User: This site poses an awkward chemical problem. Acidic side chains sit close to a lysine, tyrosines offer flat aromatic faces, and the surrounding loops are rich in asparagine, glycine and proline. A binder has to match charges of both signs and still find something to pack on. The target is the RlpA-like double-psi beta-barrel domain-containing protein from Tylenchina, and the binder is a 67-residue helical miniprotein.
Target sequence: MLNQNIYYFFIPLVIIISSSFSHGWQLNQPFTGSFTYYNDKGYGACGQWVNAEAEMLVAISHTEWIPNGNPNNDPICRNICLKVDYNGKSITVPIKDKCPSCDSTHADLSQVAFAQLENLAVGHAYNAVLTYVQC
Starting binder: LLKLPPAIQVRMRLARARFLKRVEKAPERARRSSGSSEEAEREAEEEIEFLTEDFVEDMLALLREAQ

A model of the two together, with the target as the first chain:
């Protein structure tokens, strides 16, 4: 049965190729999530110095990064932004950092980015729509 | 004695300084979003665990780069 053999051959090959996925995020695919803020300074995971108190940026969950490599070279660092829609407000901020404590539906915004969407005293905002976009 | 390249040493010191600052801030971050002091303590401890794991991975990556 030639079609049966071709079917089994292609299925394993597709699975092998799919299992080599290098990152967890997809462009232009909105999802429901939440956000917090941070405000420290240092070299972000993308290799640039950041001031999260004063600059518009976001730290993205570690789950979205390729493990065991140099994070400065991660595809998420190459002109990728996060669009955050919340209570009728919308911002789009560059990804410059990694959030070790975030699950895949949580983003850690810079303090000034958070403040565009919600009062800082809230600390943790829920029911946002998050979308990875090309900047 | 094995001596790391100066650029790697600088990057390790900066990573350690940032890690310590983030650990220091974890309780205050947890209090911003938690309804009770018990929830905030648990959340801060959990964040510190994730920060520690990430810091260890960062140090290992720098050591590999230095080889």
């Amino acid at each position: 049965m030639l079609n049966q053999n071709i079917y089994y051959f292609f299925i394993p090959l597709v699975i092998i190729i799919s299992s080599s996925f290098s990152h967890g995020w997809q462009l232009n695919q909105p999802f429901t999530g939440s956000f917090t803020y941070y405000n420290d300074k240092g070299y972000g995971a993308c290799g640039q110095w950041v001031n999260a108190e004063a600059e518009m940026l976001v730290a993205i969950s570690h789950t979205e990064w390729i493990p065991n490599g140099n994070p400065n070279n991660d595809p998420i660092c190459r002109n990728i932004c996060l669009k955050v829609d919340y209570n009728g407000k919308s911002i789009t901020v560059p990804i410059k950092d990694k959030c070790p404590s975030c699950d895949s539906t949580h983003a850690d915004l810079s303090q000034v980015a958070f403040a565009q969407l919600e009062n800082l005293a809230v600390g943790h905002a829920y029911n946002a729509v998050l979308t990875y976009v090309q900047c | 004695l094995l001596k790391l390249p100066p650029a790697i040493q600088v990057r390790m010191r900066l990573a350690r300084a940032r890690f310590l600052k983030r650990v220091e801030k974890a309780p205050e971050r947890a209090r911003r979003s938690s309804g009770s002091s018990e929830e905030a303590e648990r959340e801060a401890e959990e964040e510190i665990e994730f920060l520690t794991e990430d810091f260890v991975e960062d140090m290992l990556a720098l050591l590999r780069e230095a080889q």
How does this first template hold on?

Model: Structures and outcomes here are computed, not measured: each effect reflects how a structure prediction model judges the interface. In the modelled complex, the binder's helix 1 carries most of the positive charge. Arg18 and Arg22 form salt bridges with target Asp40 and Asp97, Arg29 pairs with Asp108, and Arg32 reaches Tyr37. Leu14 packs on Tyr43. On helix 2, Phe50 covers Pro100 and Ser101, while Asp54 pairs with Lys98.

User: Take two mutations on helix 1: histidine in place of Lys25 and threonine in place of Ser33. What is the binding consequence?

Model: Strongly reduced binding, by prediction, so the template stays. Lys25 hydrogen-bonds to target Asn39 and Ser33 packs on His124. With the variant, the model settles on no reliable placement, so there are no new contacts to read. Histidine is shorter than lysine and mostly uncharged, which may suit this acidic patch less, but the two mutations can't be separated.

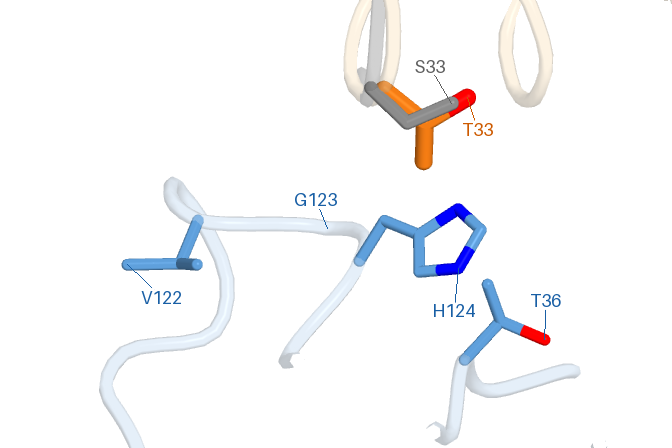
Threonine in place of binder Ser33, near target Thr36, Val122, Gly123 and His124; the old side chain is gray, the new one orange and the target's residues blue. In every panel, a dashed line is a polar contact in that particular model; the discussion ignores those that don't recur across predictions.

User: Next, glutamine in place of Leu14 on helix 1, with serine in place of Leu51 and arginine in place of Leu60 on helix 2. Could this variant cost the binder some of its grip?

Model: No, the predicted grip tightens, and this variant becomes the template. Gln14 still packs on Tyr43, Ser51 grazes Pro100 just as Leu51 did, and residue 60 has no steady contact either way. Elsewhere, Arg18 gives up Asp40 and Asp97 to hydrogen-bond to the backbone of Gly44 and pack on Gly44 and Ala45, and Arg22 loses Asp40. These contacts don't explain the gain, nor show which mutation matters.

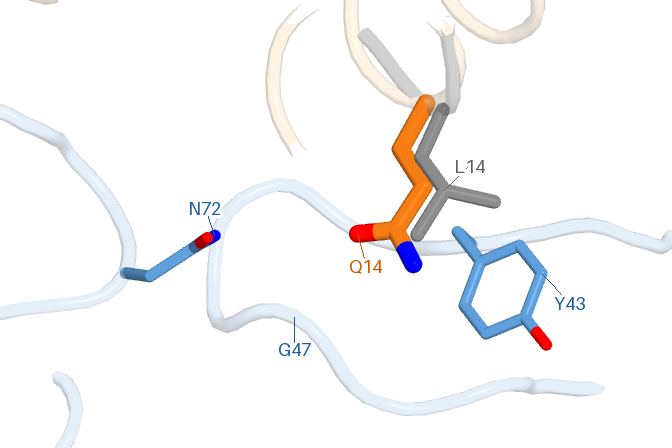
Glutamine in place of binder Leu14, near target Tyr43, Gly47 and Asn72, with the old binder laid onto the new pose.

User: On that new template, asparagine replaces Arg11 and threonine replaces Ser33 again, both on helix 1. Does this reduce binding?

Model: No, the model expects it to increase, and the variant is carried forward as the template. Arg11 hydrogen-bonds to Asn72 and packs on it; Asn11 hydrogen-bonds to both Asn70 and Asn72. Thr33 keeps the packing on His124, while Glu47 loses its packing on Ser101. A compact amide probably suits this asparagine-rich loop, though Thr33 may share the credit.

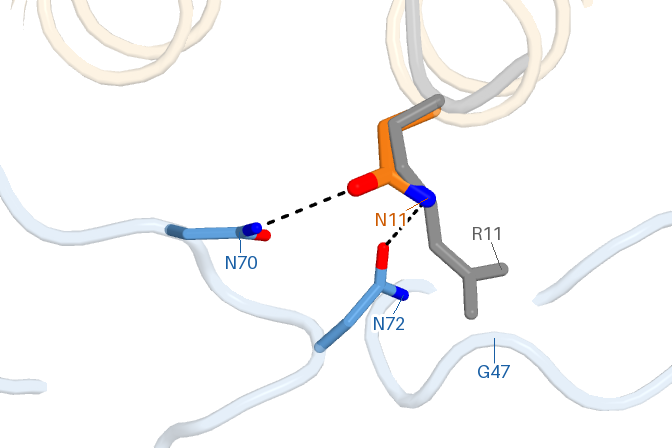
Asparagine in place of binder Arg11, near target Gly47, Asn70 and Asn72.

User: Now arginine in place of Lys21 on helix 1 and lysine in place of Phe50 on helix 2. Is binding left unchanged?

Model: No, predicted binding goes down sharply, and the template stays. Lys21 packs on Asp40; Arg21 packs on Tyr38 and forms salt bridges with Asp40 and Asp108. Phe50 packs on Pro100 and Ser101, whereas Lys50 finds no steady partner. The binder also sits differently. Losing an aromatic ring from the proline surface is a likely part of the cost, but Arg21 could contribute too.

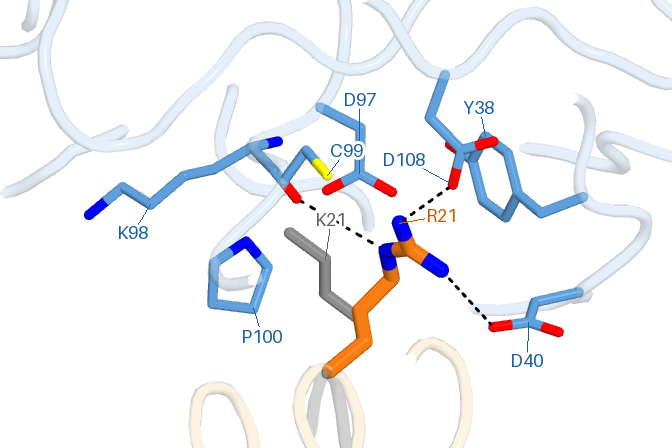
Arginine in place of binder Lys21, near target Tyr38, Asp40, Asp97, Lys98, Cys99, Pro100 and Asp108, with the old binder laid onto the new pose.

User: What about lysine in place of Arg18 on helix 1, with leucine in place of Glu65 towards the end of helix 2? An improvement, or a liability?

Model: A clear liability, according to the model; the template is kept. Arg18 holds the Gly44 backbone and packs on Gly44 and Ala45. Lys18 turns instead to Asp97 and the backbone of Lys98. Glu65 hydrogen-bonds to Asn70, but Leu65 only packs there, presumably because its side chain can't hydrogen-bond. Arg22 also loses Asp108, and Glu57 its packing on Asn68.

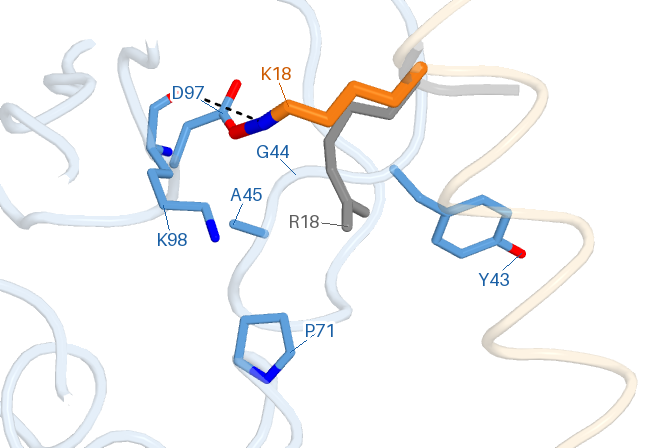
Lysine in place of binder Arg18, near target Tyr43, Gly44, Ala45, Pro71, Asp97 and Lys98.

User: Consider serine at two places: for Arg32 on helix 1 and for Asp54 on helix 2. What does that do to binding?

Model: It is predicted to reduce binding greatly, so the template is unchanged. Arg32 hydrogen-bonds to the backbone of Tyr37 and packs on its ring; Ser32 has no steady contact. Ser54 keeps a hydrogen bond to Lys98 and the packing on Pro100, but not the salt bridge. Serine is short and uncharged, a plausible handicap at both positions.

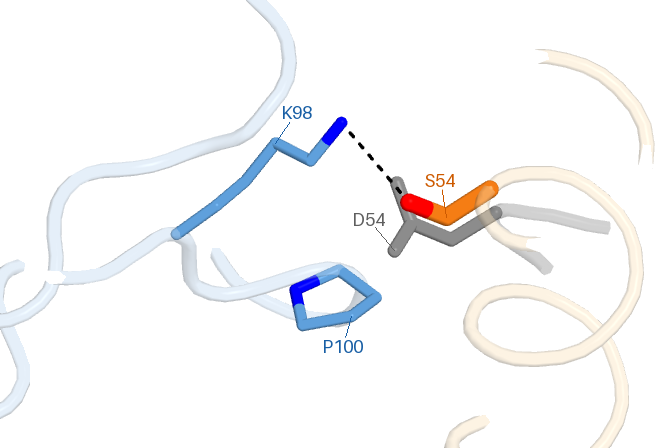
Serine in place of binder Asp54, near target Lys98 and Pro100.

User: Suppose leucine replaces Arg32 instead, and serine replaces Ala61 on helix 2. Could that cost the binder some grip?

Model: Yes, the modelled grip loosens, though less drastically than with the serine pair; the template stays. Leu32 still packs on Tyr37 but loses the hydrogen bond to its backbone, as expected for a nonpolar side chain. Ser61 gains one to the backbone of Asn68 and keeps packing on Gly69. Meanwhile Lys25 loses Asn39, and Arg64 loses the Asn68 backbone.

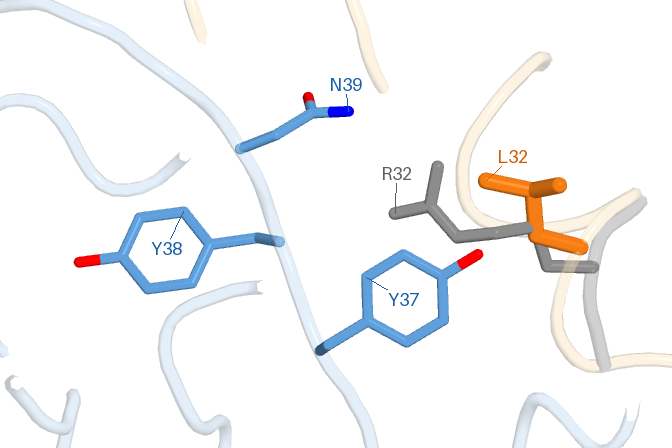
Leucine in place of binder Arg32, near target Tyr37, Tyr38 and Asn39.

User: Then valine in place of Asn11 on helix 1, with glutamate in place of Asp58 on helix 2. Does this reduce binding?

Model: Yes, by a wide margin in the prediction, and the template holds. Asn11 loses its hydrogen bonds to Asn70 and Asn72, since valine's side chain has nothing to offer them. Asp58 packs on Pro71 and pairs with Lys98, yet Glu58 has no steady contact despite carrying the same charge. The extra length may be what doesn't fit. The share of each mutation is unknown.

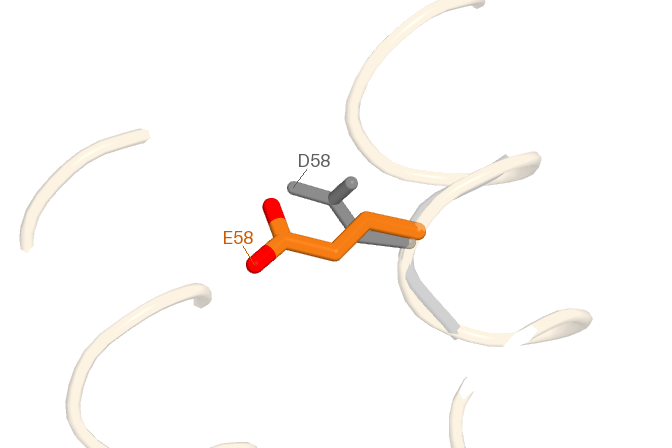
Glutamate in place of binder Asp58, with the old binder laid onto the new pose and no target residue close enough to be drawn.

User: Here are three together: methionine in place of Arg18, tyrosine in place of Arg22 and tyrosine in place of Glu47, which starts helix 2's side of the contact. Is binding unchanged?

Model: No, it is expected to fall steeply, and the template remains. Arg18 holds the Gly44 backbone, while Arg22 pairs with Asp108, packs on Pro100 and hydrogen-bonds to the backbone of Lys98. Glu47 merely brushes Ser101. The model can't place the variant dependably. Removing two positive charges beside an acidic patch is a reasonable suspect.

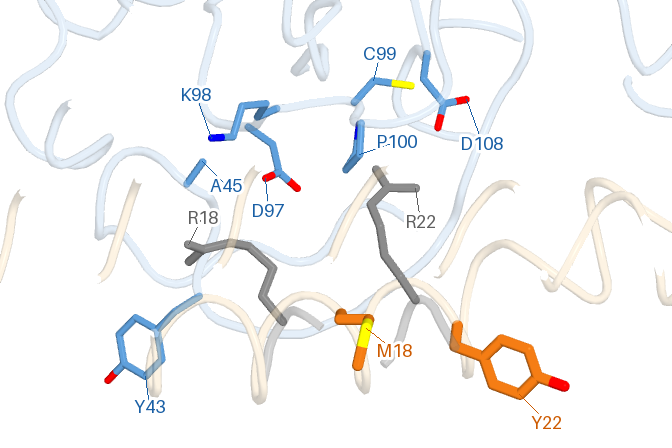
Methionine in place of binder Arg18 and tyrosine in place of Arg22, near target Tyr43, Ala45, Asp97, Lys98, Cys99, Pro100 and Asp108.

User: Now helix 2 alone: aspartate in place of Glu57, asparagine in place of Asp58 and isoleucine in place of Arg64. Improvement or liability?

Model: Neither; the prediction is about neutral, and the template is kept. Glu57 and Arg64 both hold Asn68, and their replacements make no steady contact. Asn58 still packs on Pro71 but loses the salt bridge with Lys98. Elsewhere, Lys25 gains a salt bridge with Asp40, and Arg22 trades Asp108 for Asp97. The new charge pairing may offset what is lost.

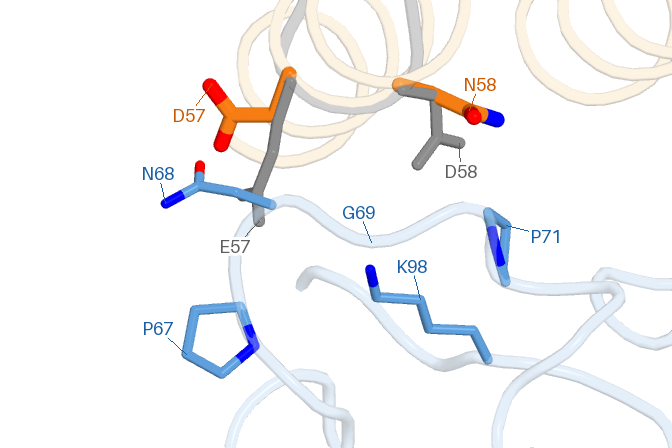
Asparagine in place of binder Asp58 and aspartate in place of Glu57, near target Pro67, Asn68, Gly69, Pro71 and Lys98.

User: Back on helix 1, asparagine replaces Arg18, threonine replaces Glu28 and tryptophan replaces Arg32. What is the effect?

Model: Much weaker predicted binding, so the template stands. Asn18 hydrogen-bonds to the backbone of Tyr43 but no longer reaches Gly44 or Ala45. Glu28 only skims Asn39, and Thr28 has no steady contact. Trp32 still packs on Tyr37 without the hydrogen bond to its backbone. Aromatic packing alone apparently doesn't make up for the lost arginines, though the mutations aren't separated.

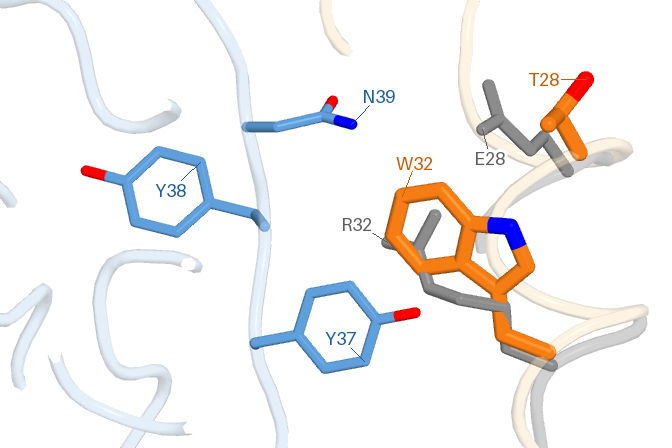
Tryptophan in place of binder Arg32 and threonine in place of Glu28, near target Tyr37, Tyr38 and Asn39.

User: And aspartate in place of Glu47 with tyrosine in place of Asp54, both on helix 2? Could that cost grip?

Model: Yes, heavily, in the model's estimate; the template stays. Asp54 pairs with Lys98 and packs on Pro100, while Glu47 has only a marginal contact with Ser101. No trustworthy pose emerges for the variant. Tyrosine carries no negative charge to answer Lys98, so position 54 is the likelier source of trouble.

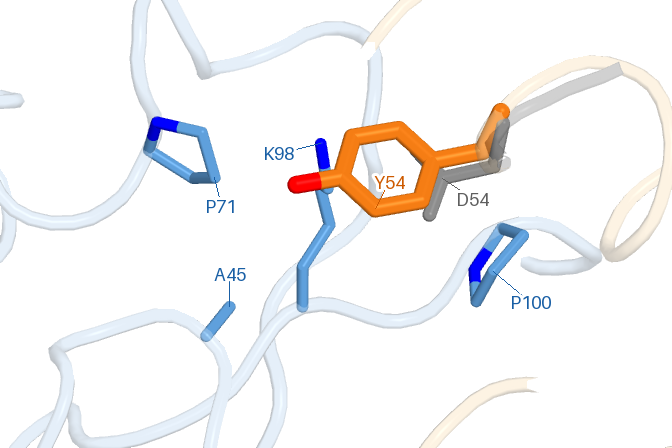
Tyrosine in place of binder Asp54, near target Ala45, Pro71, Lys98 and Pro100, with the variant laid onto the earlier design's pose.

User: Arginine in place of Lys21 returns, this time with glutamine in place of Glu65. Does it reduce binding?

Model: Yes, substantially, as predicted, and the template is retained. Arg21 makes more contacts than Lys21: salt bridges with Asp40 and Asp108, packing on Tyr38 and Pro100, and a hydrogen bond to the backbone of Lys98. Gln65 loses Asn70. The binder again shifts its position. Arg21 takes over partners that Arg22 has in the template, so the larger side chain may disturb the arrangement.

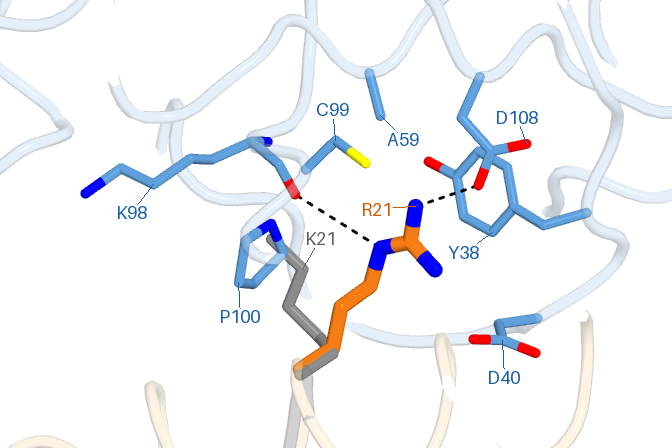
Arginine in place of binder Lys21, near target Tyr38, Asp40, Ala59, Lys98, Cys99, Pro100 and Asp108, with the old binder laid onto the new pose.

User: Three smaller changes: asparagine in place of Gln14, serine in place of Thr33, and methionine in place of Thr52 on helix 2. Is binding unchanged?

Model: Yes, essentially unchanged in the prediction, so the template isn't replaced. Asn14 still packs on Tyr43. Ser33 touches Thr36, Gly123 and His124 only lightly, and residue 52 has no steady contact before or after. Lys25 gains a salt bridge with Asp40. Positions 14 and 33 seem to accept small polar alternatives.

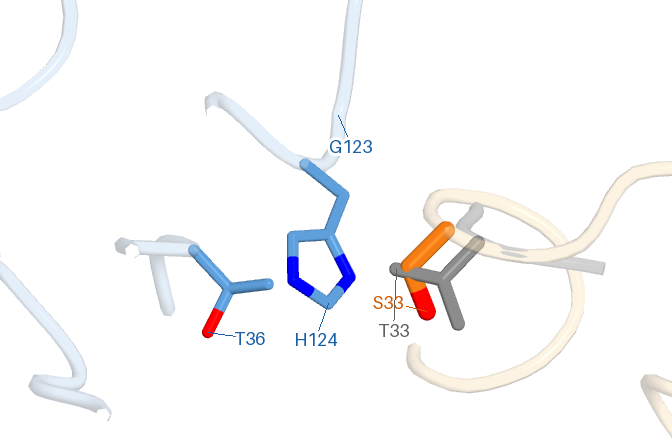
Serine in place of binder Thr33, near target Thr36, Gly123 and His124.

User: What if leucine replaces Gln14, Thr33 and Glu47 all at once? Improvement or liability?

Model: A liability, with predicted binding plainly lower; the template is kept. Leu14 still packs on Tyr43, Leu33 moves from His124 to Thr36, and Leu47 grazes Ser101 as Glu47 did. Arg22 swaps Asp108 for Asp97. The contacts explain little, though three nonpolar side chains may sit poorly in such polar surroundings.

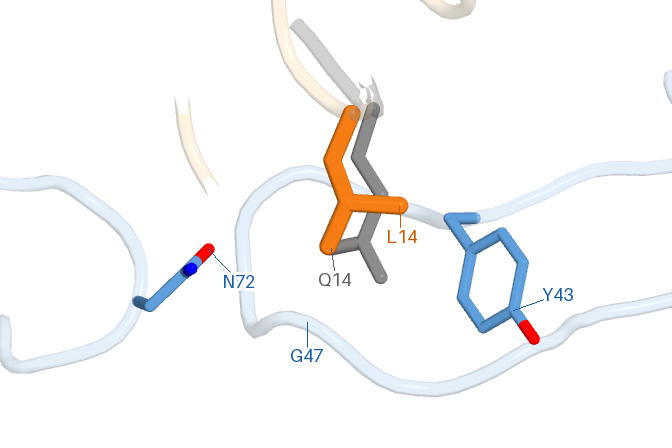
Leucine in place of binder Gln14, near target Tyr43, Gly47 and Asn72.

User: And tyrosine in place of Asn11, glutamine in place of Arg22 and phenylalanine in place of Arg32, all on helix 1?

Model: Markedly reduced binding, the model predicts, and the template is untouched. Asn11 serves Asn70 and Asn72, Arg22 serves Asp108, Pro100 and the Lys98 backbone, and Arg32 serves Tyr37. The variant has no dependable pose to compare. Losing two positive charges is a probable handicap, but no single mutation can be blamed.

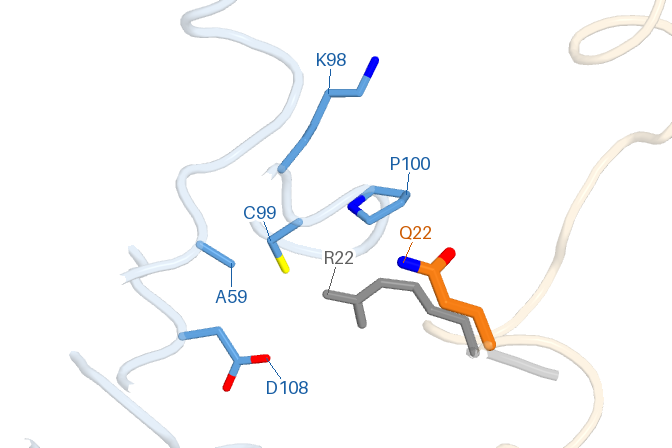
Glutamine in place of binder Arg22, near target Ala59, Lys98, Cys99, Pro100 and Asp108, with the variant laid onto the earlier design's pose.

User: So which design comes out best?

Model: The one with Asn11, Gln14, Thr33, Ser51 and Arg60, predicted to bind far better than the starting binder.
Best design: LLKLPPAIQVNMRQARARFLKRVEKAPERARRTSGSSEEAEREAEEEIEFSTEDFVEDMRALLREAQ

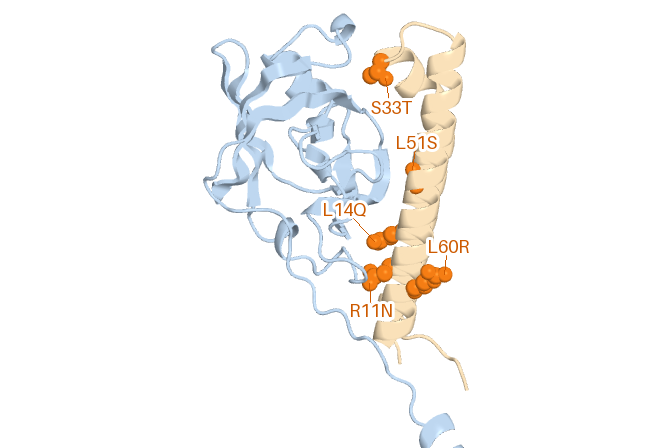
The whole final complex, target pale blue and binder pale orange, with the side chains that differ from the start as orange spheres.

User: What does this target want from a binder, then?

Model: The predictions favor a positively charged helix 1. Arginine is best kept at 18, for the Gly44 backbone; at 22, for Asp108 and Pro100; and at 32, for Tyr37. Every replacement tried there belongs to a weaker variant, whether polar, nonpolar or aromatic. Lysine looks preferable at 21, where arginine twice accompanies a shifted pose, and at 25. Asparagine suits 11, facing Asn70 and Asn72; valine and tyrosine both come with large losses.

On helix 2, the predictions favor phenylalanine at 50 against Pro100, aspartate at 54 for Lys98, and glutamate at 65 for Asn70. Position 58 accepts asparagine in a neutral variant, but glutamate there accompanies a large loss. Positions 57 and 64 look more forgiving. At 14 and 33, small polar side chains serve well, and leucine is better avoided. Most mutations were tried in company, so these are leanings, not isolated effects, and whether any of these designs really binds remains unknown.